The surface this nanobody covers on its target, a TetR-family transcriptional regulator from the Terrabacteria group, is made of helices and neighboring loops, including the tail of the chain. It mixes greasy side chains with polar and charged ones.

Target sequence: MSNLTLNQVVRESITEALLRLMRNKEFGKIKIKEITDLAGVGRVSFYRNFGSKKEVVIQQLNEITKKWCCIHHDQLHGFKDYLPLLEELKPILVVLKMSNSTNLLYDYLYKSLLPKMDNPRKGYVLEMYAGMFFGIMNHWMRNGFKENQEELRDYLNCFDKYPLEKEIL

Starting nanobody: QVQLQESGGGLVQPGGSLRLSCAASGDINNILQMGWYRQSPGKQRELVATINLFGIKEHVYSVKGRFTISRENAKNAWYLQMNSLKPEDTGVYYCHADWNFDGESWGQGTQVTVSS

The two are predicted to dock like this:
């Protein structure tokens, strides 16, 4: 983590404020003024840092994911190796569920995996992986996050027999 | 805002190799995907290779098997290893980063020339 700038402090304050509001209010009903009031910043400072409240959430998802991948990238060889990322995402998943905005995670995963090139095989496979990760996350949330990582890996052993990512990854 | 700086271009004979480097600075936490584009003389800029945060790589068909994109997360850098270079690979190579929904950053470009 590099040194924090004044803009980074403002961004962190806005993010914290939005995530706190999402614990008590539907995402779509949260106003920018509520965020800036709670964060102690002006509306100009908000828009200087983010184009929308959706961007605040997406950038937070990206910061968590990037940090995790940076630490573990040499250990990531198959789909199941990404399952521990769910634990890192759990606090924000709780907030997304409480604010009825879990679709933002799917949007993030889709955009992050979307192929740049016109390659139909990769397009279907990558979107399938985004959907599988989202589906696993959804079921885990519906179960109250009861399963630990060992249980999740065990339940998903079917991918060991049919490793679809072998030809693509 | 993300700033990108390329290096590693040059003149090489057909069959030779070059390794391009791109270093990123600034708001690097916003980067979703990294890549390389090239612009050949008289042609439009085209995508050559990409790599995302999950390490998933794409290469355009004409360079598959010859070029390899890679990244070094600790240095906020990505690379293009170019082997078995052909005259048609000649062009200006640009590093590129996608960030947020609508943001992107470009390097200034580095010339690669493959001639006998």
């Amino acid at each position: 983590m590099s040194n924090l700038t004044l803009n980074q402090v403002v961004r962190e304050s806005i993010t914290e404020a939005l995530l706190r509001l999402m614990r008590n209010k539907e995402f779509g009903k949260i106003k920018i003024k509520e965020i800036t009031d709670l964060a102690g910043v002006g509306r100009v400072s908000f828009y200087r840092n983010f184009g929308s409240k959706k961007e605040v959430v997406i950038q937070q998802l990206n910061e968590i994911t990037k940090k995790w991948c940076c630490i573990h990238h040499d250990q990531l060889h198959g789909f199941k190796d990404y399952l521990p990322l769910l634990e890192e995402l759990k606090p924000i998943l709780v907030v997304l569920k409480m604010s009825n905005s879990t679709n933002l995670l799917y949007d993030y995963l889709y955009k992050s995996l979307l192929p740049k090139m016109d390659n139909p095989r990769k397009g279907y496979v990558l979107e399938m992986y985004a959907g599988m990760f989202f589906g696993i996350m959804n079921h885990w949330m519906r179960n109250g996050f009861k399963e630990n990582q060992e249980e999740l890996r065990d339940y998903l052993n079917c991918f060991d027999k049919y490793p679809l990512e072998k030809e693509i990854l | 805002q993300v700033q990108l700086q390329e290096s590693g271009g040059g003149l090489v004979q057909p069959g030779g190799s070059l390794r391009l480097s791109c270093a990123a600075s600034g708001d690097i936490n916003n980067i979703l995907q990294m890549g390389w584009y090239r612009q050949s003389p008289g042609k439009q800029r085209e995508l050559v290779a990409t790599i995302n945060l999950f390490g998933i790589k794409e290469h355009v068909y004409s360079v598959k098997g010859r070029f390899t994109i890679s990244r070094e997360n600790a240095k906020n850098a990505w690379y293009l290893q170019m082997n078995s270079l052909k005259p048609e690979d000649t062009g200006v190579y640009y590093c590129h980063a996608d960030w947020n929904f609508d943001g992107e950053s470009w390097g200034q470009g580095t010339q690669v020339t493959v001639s006998s």

Residues are numbered sequentially along each chain, not by an antibody scheme. All structures and binding outcomes here are computed, not measured. Each step mutates the working design, meaning the best binder so far.

## Step 1: K57E

K57E reverses a charge in CDR2. The starting design has no reliable pose, so the lysine's partners are unknown. For this variant, the predicted strength of binding shrinks, and K57 stays. The mutant cannot be placed reliably either, so no contact explains the loss.

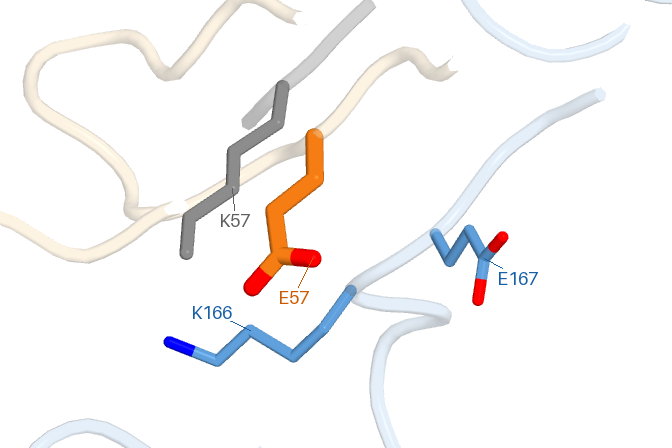
K57E near target K166 and E167, with the old side chain gray, the new one orange and target residues blue. Here and below, any dashes link polar atoms that lie close in one sampled model; the text goes by what most predictions agree on, which may be fewer bonds.

## Step 2: L53I, I56L and N100S

Two CDR2 residues become their isomers, and N100 in CDR3 becomes a smaller serine. The computed verdict is an equivalent binder, so the working design stands. The pose is uncertain before and after.

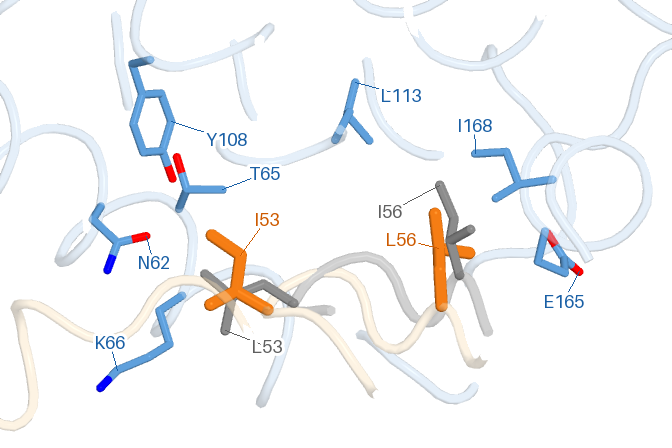
L53I and I56L with target N62, T65, K66, L113 and I168.

## Step 3: L32Y and E58P

L32Y puts a ring in CDR1, and E58P removes a charge from CDR2. Predicted affinity is compromised, and both are dropped. Proline may strain the backbone, but without a dependable pose neither mutation can be blamed.

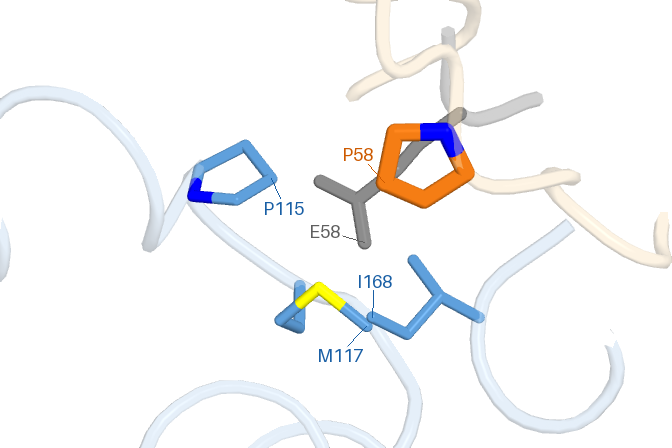
E58P near target P115, M117 and I168, with the old binder laid onto the new pose.

## Step 4: I28T

I28T makes a CDR1 side chain smaller and more polar. In this model, it appears to leave the binder no better or worse, and I28 stays. The contacts remain unresolved.

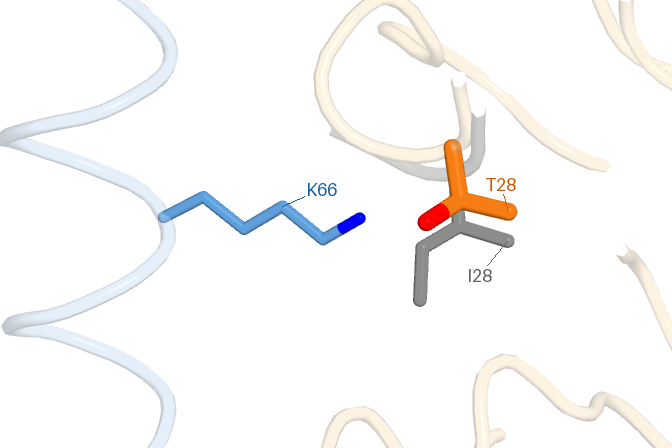
I28T beside target K66.

## Step 5: I31L and F101D

I31L shifts a branch in CDR1, while F101D trades a CDR3 ring for an acid. Once they are introduced, the modelled interaction weakens, and neither is kept. Lost hydrophobic surface is a possible cause, with no firm pose to support it.

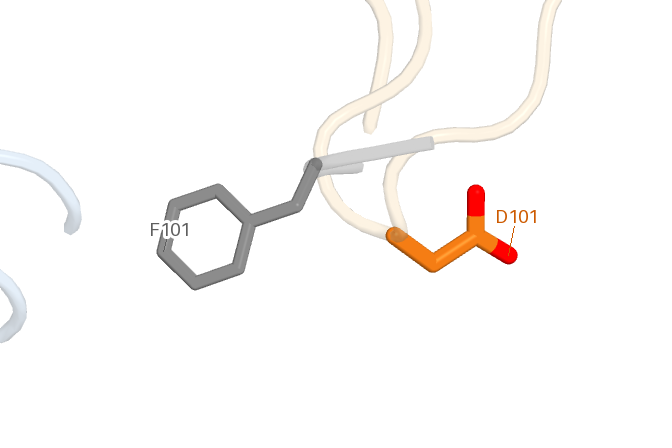
F101D, with the old binder laid onto the new pose and no target residue close enough to draw.

## Step 6: L53V

L53V shortens a CDR2 leucine whose contacts are unknown. The variant looks like a better binder in the prediction and becomes the working design. A credible pose now emerges, with V53 against target T65 and K66. Valine may fit this helix more easily than larger side chains do.

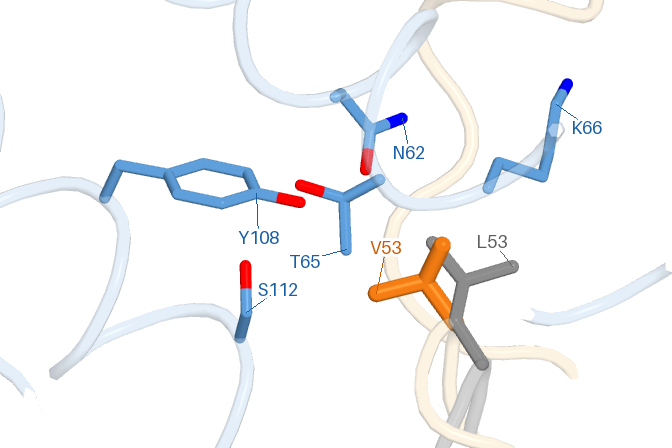
L53V with target N62, T65, K66, Y108 and S112.

## Step 7: G55W and N100I

In CDR2, G55 has no stable partner, while in CDR3, N100 hydrogen-bonds to target E55. With both made hydrophobic, predicted binding grows stronger, and the pair is carried forward.

W55 lies against target C69, C70 and H73. I100 meets target Q59 and N62, and its backbone bonds to K111. The added packing probably outweighs hydrogen bonds lost here and at binder N29 and Q33, though the credit cannot be divided.

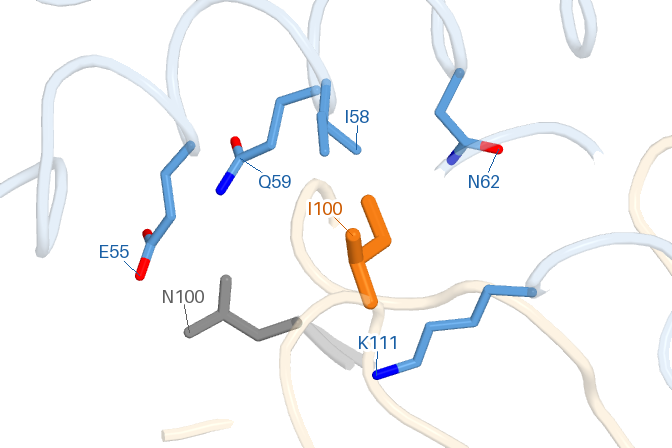
N100I with target E55, I58, Q59, N62 and K111.

## Step 8: L32E and E58T

Binder L32 rests on target K111 and S112, while binder E58 bonds to the backbone of target K116 and touches M117. The computed verdict on replacing both is an impaired binder, and the pair is discarded.

E32 forms a salt bridge with target K111 but leaves S112, and T58 only grazes I168. An exposed salt bridge competes with water and may not repay the lost contacts.

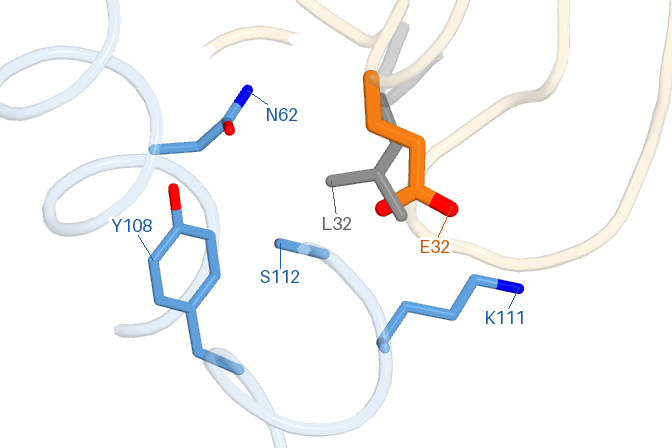
L32E with target N62, Y108, K111 and S112.

## Step 9: V53F, F54Y and D98N

In CDR2, V53 touches target T65 and K66, and F54 sits among T65, Y82 and L113. In CDR3, D98 forms a salt bridge with target K116. Predicted affinity for the triple mutant is severely compromised, so the working design stands.

F53 loses target T65, and N98 touches K116 without pairing charges, although Y54 gains a hydrogen bond to S112. Crowding in CDR2, the missing salt bridge or both could be responsible.

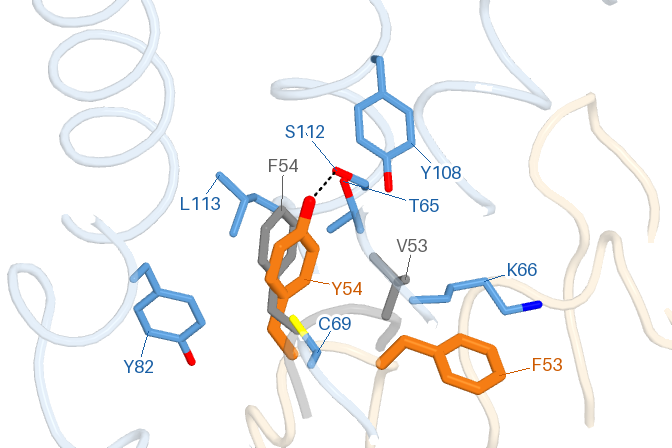
V53F and F54Y with target T65, K66, Y82, S112 and L113.

## Step 10: N29T, L32N and W99D

In CDR1, N29 touches target R11, and L32 rests on K111 and S112. In CDR3, W99 only brushes K111. In this model, the mutations appear to improve binding, and all three are kept.

T29 meets target Q59 and bonds through its backbone to K66, N32 hydrogen-bonds to target N62 and S112, and D99 stays peripheral. A small, neutral amide plausibly suits this polar patch, but its effect is not isolated.

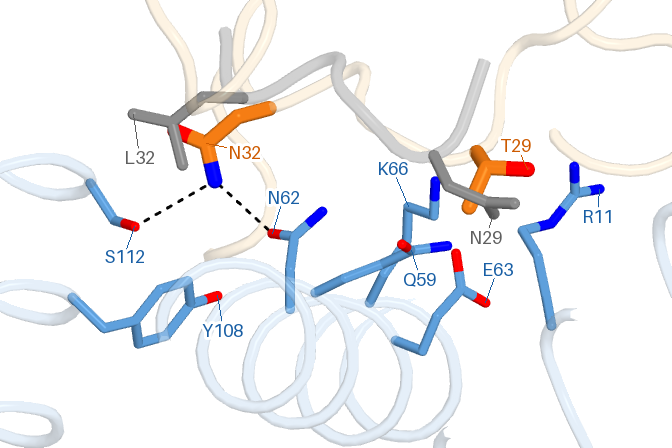
N29T and L32N with target R11, Q59, N62, K66 and S112.

## Step 11: H59Y

H59 in CDR2 skims target M117 and K122. Once tyrosine is introduced, the predicted interaction persists essentially unaltered, and the mutation is not adopted. Y59 makes the same faint contacts, which likely explains the tie.

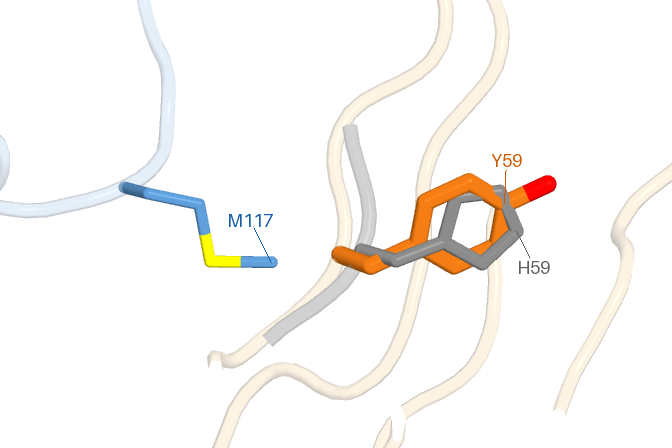
H59Y beside target M117.

## Step 12: E58V and H59Y

H59Y returns alongside E58V, which replaces an acid touching target P115, M117 and the K116 backbone. This variant looks like a better binder in the model and becomes the working design.

V58 nestles among target P115, K122 and I168. Y59 now lies on E167 and L169 and pairs backbones with I168. Since H59Y alone changes little, valine appears to make the difference, perhaps by letting this strand settle against the target's tail.

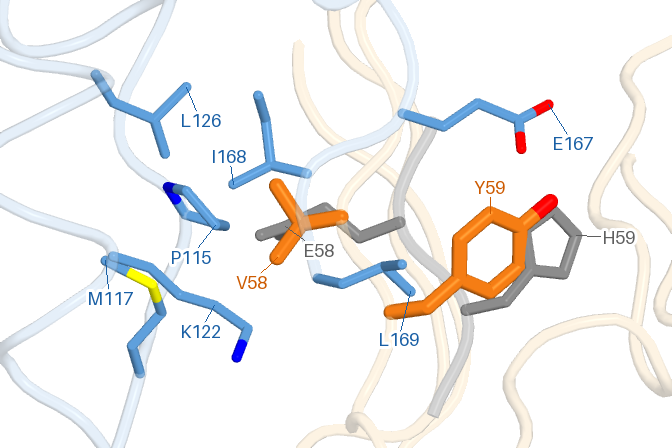
E58V and H59Y with target P115, K122, E167, I168 and L169.

## Step 13: N52D and Y59W

N52 in CDR2 hydrogen-bonds to the backbone of target L113, and Y59 lies along the tail. With both mutated, the expected strength of binding shrinks, and neither change is retained.

W59 keeps the tail contacts and adds hydrogen bonds, but D52 loses its bond. Aspartate cannot donate to a backbone carbonyl as asparagine can, making it the likelier, though unproven, cause.

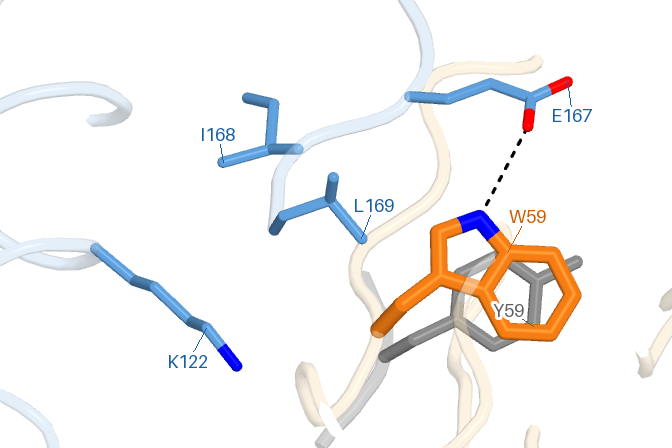
Y59W with target K122, E167, I168 and L169.

## Step 14: N30S

N30 in CDR1 makes only glancing contact with target Q59 and N62. The computed verdict on serine is an equivalent binder, so N30 stays. S30 is similarly marginal, suggesting that little depends on this side chain.

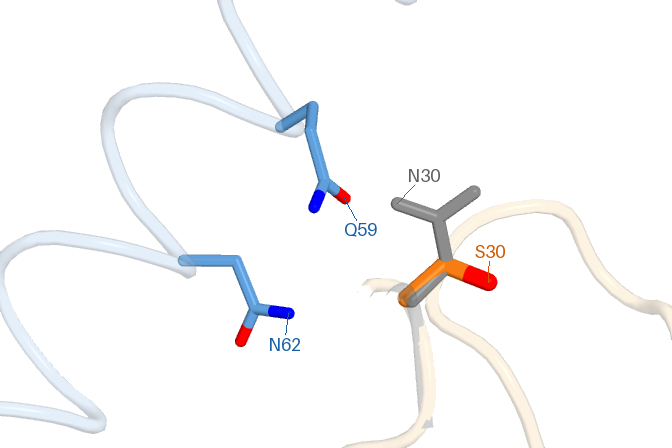
N30S beside target Q59 and N62.

## Step 15: W55M, I100V and F101V

Three hydrophobic binder residues get smaller. W55 covers target C69, C70 and H73; I100 now touches I58 and Y108; and F101 rests on E55, I58 and Q59. Predicted affinity is about unaltered, and the working design stands.

M55 gives up target C70 and V101 gives up I58, while V100 adds Q59 and N62. Gains and losses may cancel.

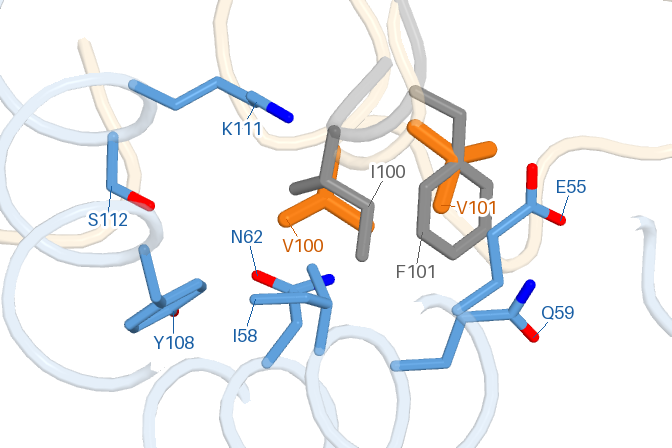
I100V and F101V with target E55, I58, Q59, N62 and Y108.

## Step 16: F101Y

F101Y adds a hydroxyl to the ring lying on target E55, I58 and Q59. In this model, the binder appears neither better nor worse, and F101 stays. Y101 bonds to the target E55 backbone but leaves Q59, apparently an even trade.

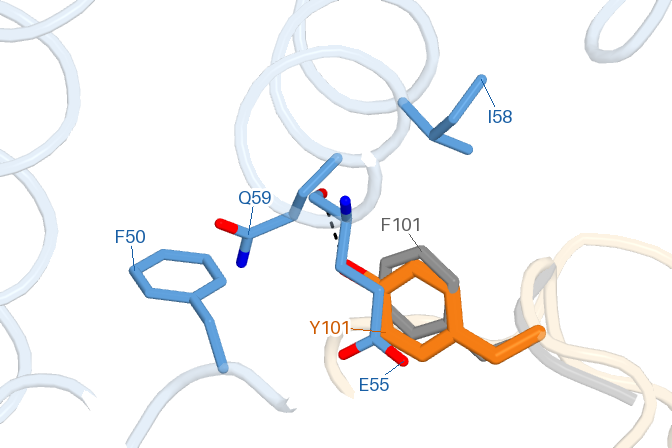
F101Y with target F50, E55, I58 and Q59.

## Step 17: N30S and K57T

The marginal N30 changes again, together with K57, which lies on target E167 and pairs backbones with K166 and I168. Once both mutations are introduced, the modelled interaction weakens, and they are dropped.

S30 gains a hydrogen bond to target Q59, but T57 loses the backbone pairing. Because N30S alone is neutral, K57T is the probable cause. K57E also lowers predicted binding, consistent with a preference for lysine beside the acidic E167.

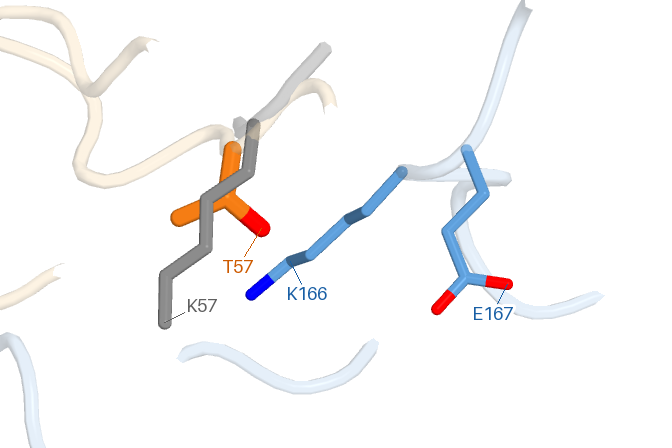
K57T beside target K166 and E167.

## Step 18: I100P, D102G and G103R

In CDR3, I100 touches target I58 and Y108, D102 forms a salt bridge with K111, and G103 has no regular partner. The variant looks like a better binder in the prediction, and all three mutations are kept.

P100 holds target I58 and Y108 and adds N62. G102 gives up the K111 bridge, while R103 forms one with target E55. Proline and glycine may reshape the loop to present the arginine, but their shares cannot be separated.

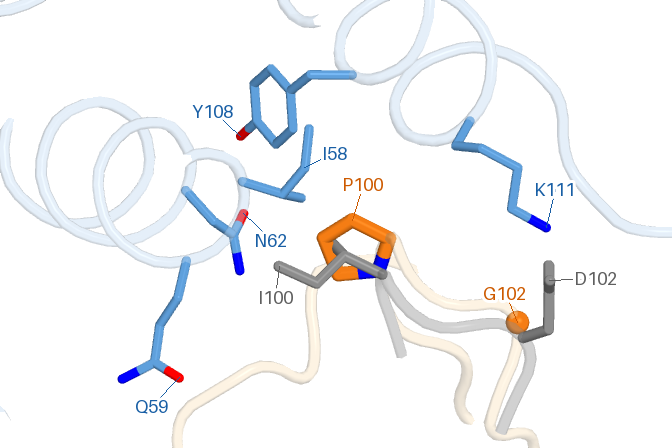
I100P and D102G with target I58, Q59, N62, Y108 and K111.

## What the predictions favor

The best design is that of step 18, carrying N29T, L32N, L53V, G55W, E58V, H59Y, W99D, N100P, D102G and G103R relative to the start. It is predicted to bind far better than the starting nanobody, with a confidently modelled interface.

Final sequence: QVQLQESGGGLVQPGGSLRLSCAASGDITNINQMGWYRQSPGKQRELVATINVFWIKVYVYSVKGRFTISRENAKNAWYLQMNSLKPEDTGVYYCHADDPFGRESWGQGTQVTVSS

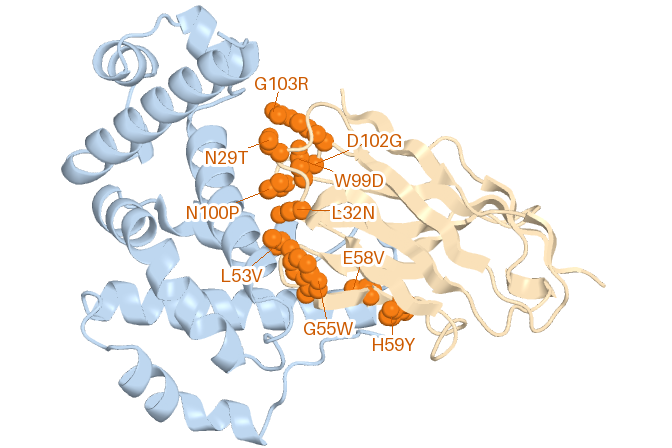
The whole final complex, with the target pale blue, the binder pale orange and side chains that differ from the start as orange spheres.

The predictions favor a CDR2 that lays hydrophobic side chains on the target: a compact valine at binder position 53, phenylalanine at 54, and tryptophan or perhaps methionine at 55. Binder K57, V58 and Y59 follow the target's tail, combining packing with backbone pairing.

Neutral amides suit binder positions 32, 33 and 52, where they hydrogen-bond to target N62, S112 and the backbone from K111 to L114. In CDR3, the favored pattern is nonpolar packing at 100 and 101 near target I58, with binder R103 and E104 facing the opposite charges of target E55 and K116.

The clearest thing to avoid is replacing binder K57. Acids at 32, 52 or 101, rings at 32 or 53, proline or threonine at 58, and loss of the charge at 98 are also suspect, though each appears only in combination. An extra hydrogen bond or salt bridge does not ensure better predicted binding when existing contacts are lost along the way.